Designing a minibinder against a RimJ/RimL family N-acetyltransferase

The binder covers a mixed surface on a RimJ/RimL family protein N-acetyltransferase from Micromonospora pattaloongensis. Helices bearing tryptophan and leucine side chains make up one part, and strands and loops rich in charged residues make up the rest. All structures and changes in binding described here come from computation, not from experiment.

Target sequence, which may be one domain of the protein: MRRVTAERPPVEMVGNCVVVRHFSPADATRLHEAILESVEHLAPWMPWAGLEPVDLADREKLVADWCELWQAGKDFNFGVFENGRLVGGCGLHRRIGPGGLEIGYWTRAGDTGRGIAREAVRCLVTGAFSMSNIAILEVHHDVANIASGRIPERLGFTFVEEREDGAVAPAEIGVERVWRLHRRDWDAVGPRS

Starting binder, 63 residues in three helices and a short tail: MEELLETFKKALKKVERRAEKSEELYEKLLKFLEEYEELEEETDDEEERKIFYFFFYDFNFPR

Here is the predicted structure of the unmutated complex.
């Protein structure tokens, strides 16, 4: 039973090549453009992408809903920016129970293969573990999504299991891999070299 | 529409399983289901498509 507003991560985190920050209403246009450019790239893995296009007003509503959830401490969505340009998105999600957050991420078409998602996730790990009640982070991805699995692997997450999950997006097989990182393991290693 | 509804049902089962572990996700799911059940028979296909869009985005993005 919850009686208190949940803790929030930092609104902005500066990485090596990117800034990872809270989506605000002013970002709706940037998000709109990035998604529309990326539909073909995202559609195999993201069921909503197959329903594009939606209009800017729908994007504005999406961002407004995210701001509400952020304020309530219930869900945390970030833009990934390189020199002020939106190059991806990521999030910390309350989906795995108390003390845990699930990490999600995507990269804008044309900006893949440059370590953007890995640096964004590194920022999120640091930000999440600044929250005193968070001890566990997880990444979940369909086994067919090989590229997504490389991020937790290279950041030192432990592979936990494969499990039936059900295929929803067109390229999914319906078996997911689960990767986990404990706070104590991150604190013991310190910043990645 | 039939294909979209099938995809929605699969996604709903995934969200229901995950909501067993997360009060935040459960509250979000209940709110969606209440809004969805209030849709009138006359809701056009475009409105319904957008409702599914927000469901998929809010519950499965990103992967």
């Amino acid at each position: 039973m919850r009686r208190v507003t949940a803790e929030r991560p930092p609104v902005e985190m500066v990485g090596n090549c990117v800034v990872v920050r809270h989506f605000s209403p002013a970002d709706a246009t940037r998000l709109h453009e990035a998604i529309l450019e990326s539909v073909e790239h995202l559609a195999p893995w993201m069921p909503w992408a197959g329903l594009e296009p939606v209009d800017l007003a729908d994007r504005e509503k999406l961002v407004a809903d995210w701001c509400e959830l952020w304020q309530a401490g219930k869900d945390f969505n970030f833009g990934v920016f390189e020199n002020g340009r939106l190059v991806g998105g990521c999030g910390l999600h309350r989906r795995i129970g108390p003390g845990g957050l699930e990490i999600g991420y995507w990269t804008r078409a044309g900006d893949t293969g440059r370590g953007i998602a890995r640096e964004a996730v590194r920022c999120l790990v640091t930000g999440a573990f600044s929250m005193s009640n968070i001890a566990i982070l997880e990444v979940h991805h369909d086994v067919a999504n090989i590229a997504s699995g490389r991020i937790p692997e290279r950041l030192g997450f432990t592979f936990v299991e494969e499990r039936e999950d059900g295929a929803v997006a067109p390229a999914e097989i319906g078996v997911e891999r689960v990767w986990r990182l404990h706070r104590r393991d991150w604190d013991a290693v310190g910043p990645r070299s | 529409m039939e294909e979209l509804l099938e995809t929605f049902k699969k996604a709903l089962k995934k969200v229901e399983r995950r909501a067993e572990k997360s009060e935040e996700l459960y509250e979000k799911l209940l709110k969606f289901l209440e809004e969805y059940e209030e849709l009138e028979e006359e809701t056009d296909d475009e409105e319904e498509r957008k409702i599914f869009y927000f469901f998929f985005y809010d519950f499965n993005f990103p992967r």

Every mutation is in the binder. Each design is made from, and compared with, the best one so far, called the template.

The first design makes K50->I in helix 3, where the lysine forms salt bridges with target D55 and D58. It ranks about the same, and the template stands. Isoleucine packs on target V54 and D58, so nonpolar contact may offset the lost charge pairing.

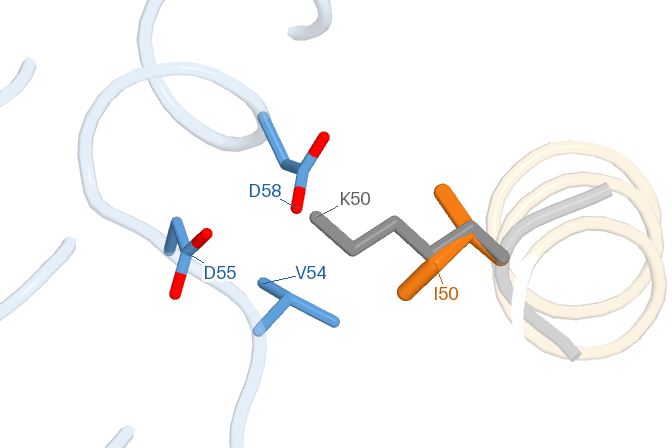
K50->I beside target V54, D55 and D58, with the old side chain gray, the new one orange and target residues blue. These views use one predicted model apiece and draw its polar contacts as dashes; the text goes by what most predictions agree on, which may be fewer bonds.

Next come E27->Y, F52->Y and F56->K together. E27 in helix 2 pairs with target K74. In helix 3, F52 grazes target L51, while F56 rests on target P47, W48 and L51. The design ranks far worse and is dropped. No reliable binding arrangement is predicted, leaving no new contacts to read. Putting a charge against that nonpolar patch is a plausible cause, though the mutations are not tested separately.

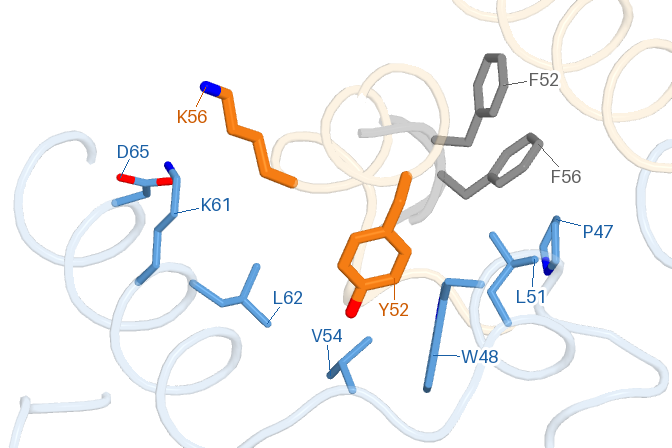
F56->K and F52->Y laid onto the template's pose, near target P47, W48 and L51.

Y57->M and N60->L both alter helix 3. Y57 lies against target I35, W48, L62 and W66, and N60 has no stable contact. This pair ranks better and becomes the template. M57 keeps target W48 and L62, and L60 brushes target P47 and R95. Elsewhere, binder K14 gains a salt bridge to target E172, while binder E27 loses its bridge to target K74. Flexible methionine may fit the hydrophobic surface more easily than tyrosine, but either mutation could be responsible.

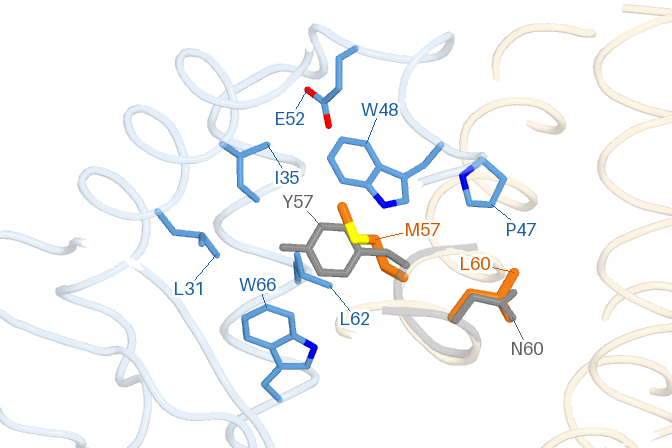
Y57->M and N60->L among target I35, P47, W48, L62 and W66.

The following design combines R18->S in helix 1 with L25->Y in helix 2. R18 forms a salt bridge with target D165, whereas L25 makes no lasting contact. It ranks worse, so neither is kept. S18 only skims target R95 and I96, and Y25 finds no steady partner. Losing the positive charge beside D165 is the likelier explanation, although the tyrosine may contribute.

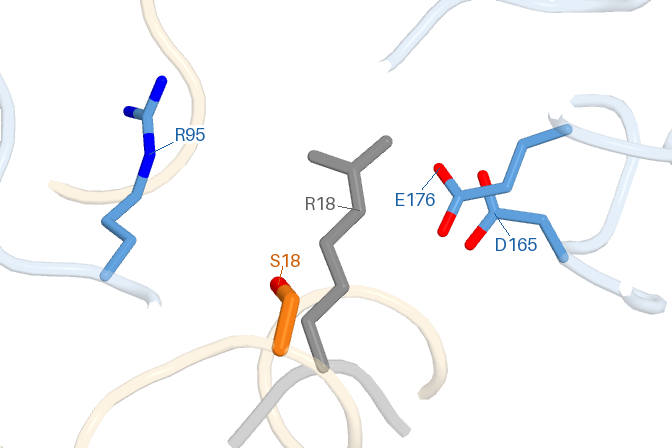
R18->S near target R95, D165 and E176.

S22->V, R49->K and F54->V are then made at once. S22, in the loop after helix 1, touches target I96. In helix 3, R49 leans on target L51, and F54 covers target D58, K61 and L62. The result ranks far worse and is discarded. The model cannot place this binder with confidence. Valine may be too small to cover what F54 does, but the loss cannot be assigned to one mutation.

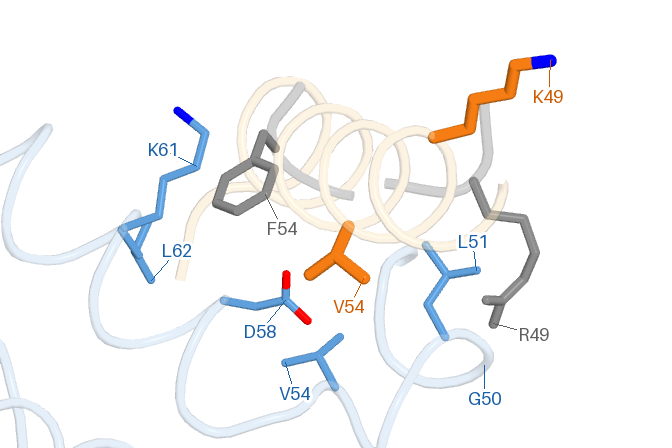
F54->V and R49->K laid onto the template's pose, near target L51, D58, K61 and L62.

Another design carries L4->M, R49->F and F59->W. L4 in helix 1 and R49 both pack against target L51, and F59 in helix 3 lightly touches target R95. It ranks far worse, and the template is unchanged. The binder shifts: M4 and F49 hold no steady contact, W59 makes a backbone hydrogen bond with target R95, and binder A11 and K14 leave target V168. The bulkier rings may unseat the helices, though their separate effects are unknown.

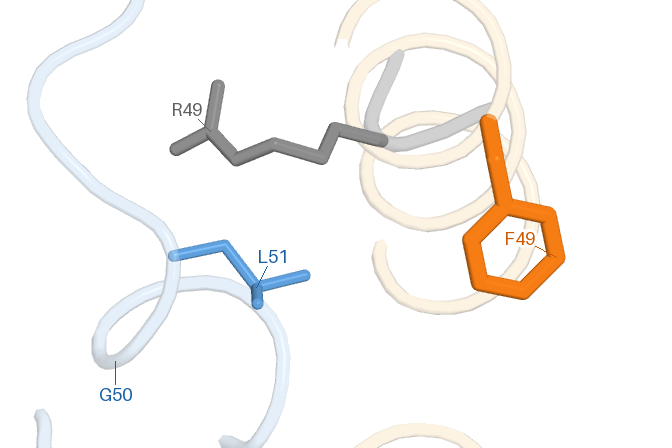
R49->F beside target G50 and L51.

K10->R and R17->L change helix 1. K10 just reaches target A167 and V168, while R17 packs on target E164 and D165 and hydrogen bonds to the D165 backbone. The ranking is essentially unchanged, and neither is carried forward. R10 hydrogen bonds to the backbone of target A167, and L17 loses steady contact. Either one bond makes up for the other, or neither matters much.

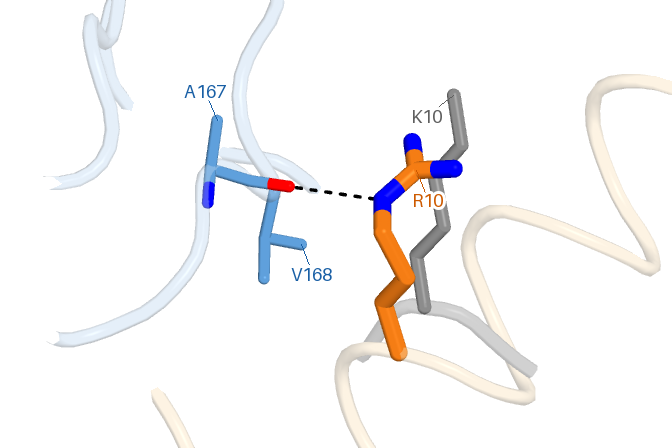
K10->R beside target A167 and V168.

R49->E, on its own, reverses the charge of a side chain that rests on target L51. This design ranks worse and is set aside. Glutamate hardly reaches L51. Arginine's longer chain probably covers the leucine better, and a negative charge may be unwelcome in a stretch that includes target E52 and D55.

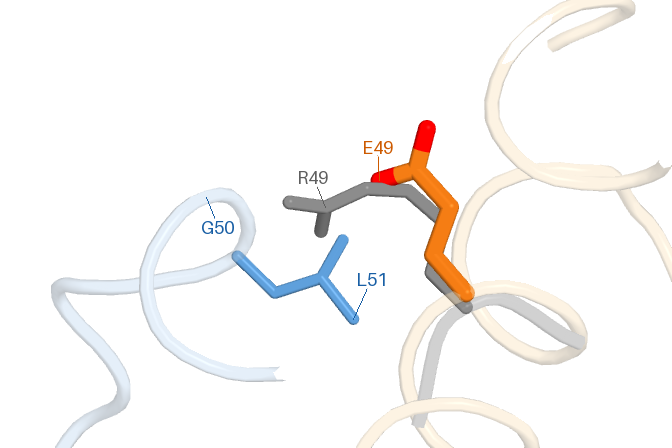
R49->E beside target G50 and L51.

In the tail, F61->Y adds a hydroxyl to a ring that sits on target M46, W48 and W106. The design ranks better and takes over as the template. Y61 packs on target W48, W66, N77 and W106, hydrogen bonds to W106, and makes a backbone hydrogen bond with target R95. Its binder neighbors also gain contacts: M57 with target W66, L60 with target P47, and P62 with target W48. Tyrosine likely suits this site because it keeps aromatic packing while offering a polar group.

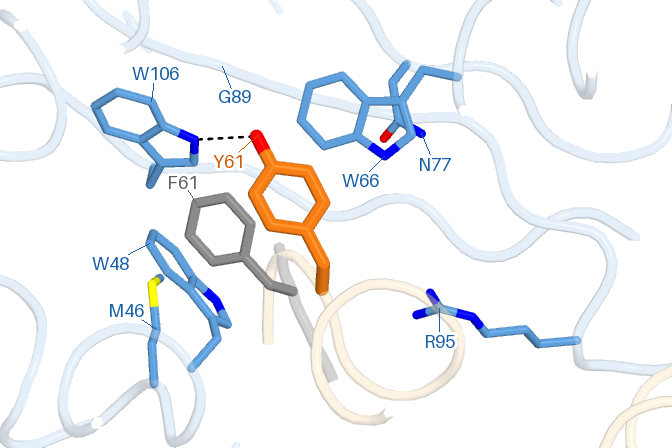
F61->Y among target M46, W48, W66, N77, R95 and W106.

K50->I is made again on this template, where the lysine still pairs with target D55 and D58. It ranks level with the template and is not adopted. Isoleucine once more lies on target V54 and D58, suggesting that the position accepts either chemistry.

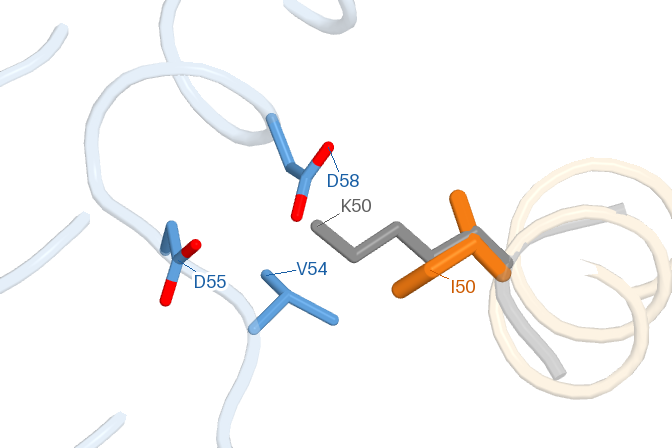
K50->I beside target V54, D55 and D58.

L25->V shortens a helix 2 side chain that has no consistent target contact. The ranking holds steady, and leucine stays. V25 packs on target R95, while binder K14 loses its contacts with target V168 and E172. The gains and losses may cancel.

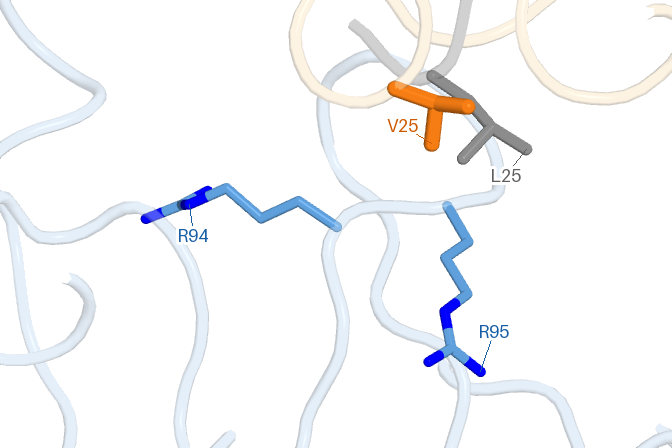
L25->V near target R94 and R95.

L4->R, F56->L and P62->G arrive together. L4 touches target L51, and F56 spans target P47, W48 and L51. P62, in the tail, packs on target H93, G104 and Y105 and makes a backbone hydrogen bond with target W48. Far worse is how this design ranks, and it is dropped. R4 still touches target L51, but L56 no longer does. G62 loses the proline's packing and makes a backbone bond with target H93 instead, and binder Y61 leaves target W66. A smaller side chain at 56 and a more flexible tail could both weaken predicted binding, but neither is isolated.

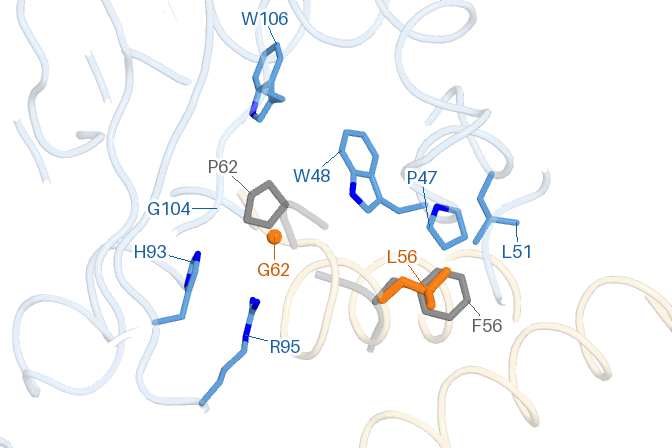
P62->G and F56->L near target P47, W48, L51, H93 and G104.

K21->R is next combined with K50->I and F52->I. K21 in helix 1 sits near the like charge of target R163, K50 pairs with target D55 and D58, and F52 has no steady contact. The combination ranks better, and all three mutations enter the template. R21 remains near target R163 but now packs on it and forms a salt bridge with target E176. I50 lies on target V54 and D58, and I52 grazes target L51. Since K50->I alone makes little difference, the new salt bridge is an attractive explanation, though I52 or the combination may matter.

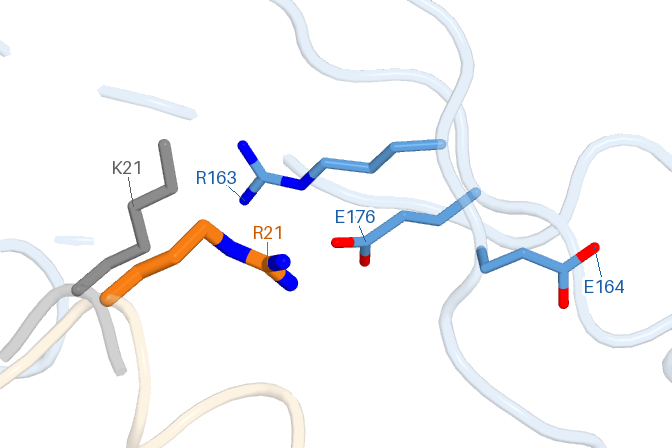
K21->R beside target R163, E164 and E176.

Y53->M replaces a helix 3 tyrosine that packs on target L51, E52 and V54 and hydrogen bonds to target E52 and R59. It ranks worse, so tyrosine remains. Methionine keeps target L51 and V54 but makes neither hydrogen bond, and binder I50 and F54 also lose some packing. The site appears to need both the ring's bulk and its polar tip.

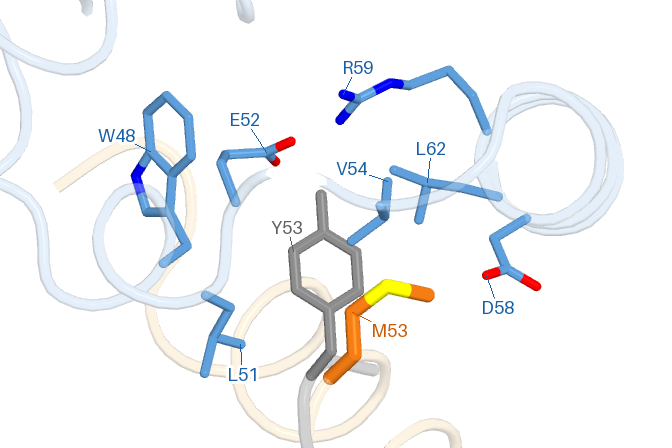
Y53->M among target L51, E52, V54 and R59.

A11->S in helix 1 is paired with L25->I. In the template, A11 touches target V168 and L25 now touches target R95. The design ranks no better or worse, and the template is retained. S11 and I25 keep those same partners, so these modest changes seem to be tolerated.

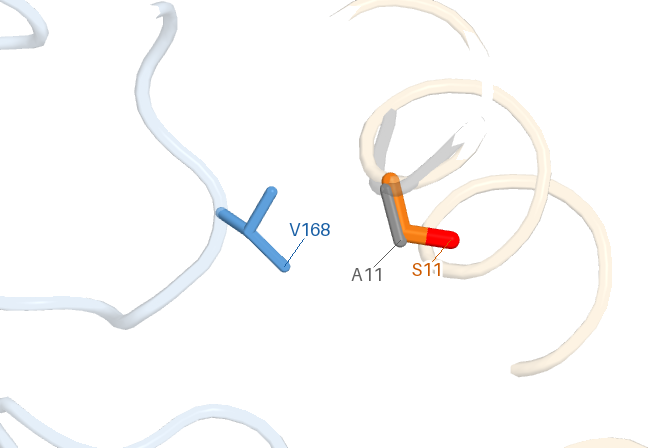
A11->S beside target V168.

The best design carries K21->R, K50->I, F52->I, Y57->M, N60->L and F61->Y. It ranks far better than the starting binder, and its interface is predicted with confidence.

Final binder: MEELLETFKKALKKVERRAERSEELYEKLLKFLEEYEELEEETDDEEERIIIYFFFMDFLYPR

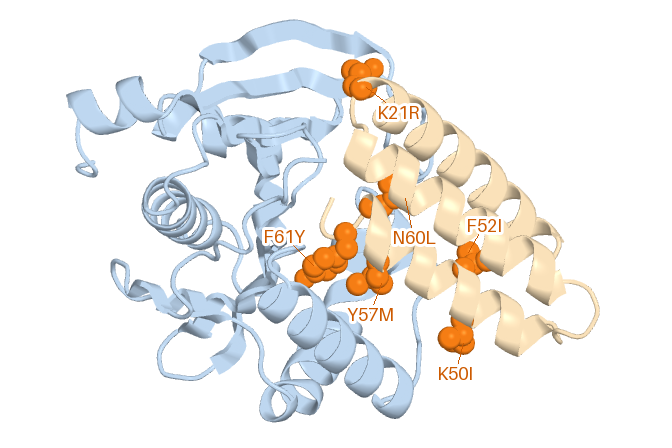
The final complex, with the target pale blue, the binder pale orange and side chains that differ from the start as orange spheres.

The predictions favor a binder that covers the target's hydrophobic surface with helix 3 and the tail. The clearest preferences are binder tyrosines at 53 and 61, which combine packing with hydrogen bonds, to target E52 and R59 and to target W106 respectively. Around them, the best design has phenylalanine at 54 on target L62, phenylalanine at 56 on target P47, W48 and L51, methionine at 57 on target W48, L62 and W66, leucine at 60 on target P47, and proline at 62 on target H93, G104 and Y105. Evidence for these comes only from combined mutations.

The predictions also favor long, positive side chains facing target D165, E172 and E176, supplied by binder K14, R18, R21 and R63, along with binder R49 beside target L51. Binder positions 10, 11, 17, 25 and 50 appear more forgiving. Avoid glutamate at 49 and methionine at 53, and be wary of a charge at 56, smaller side chains at 18, 54 or 56, and glycine at 62.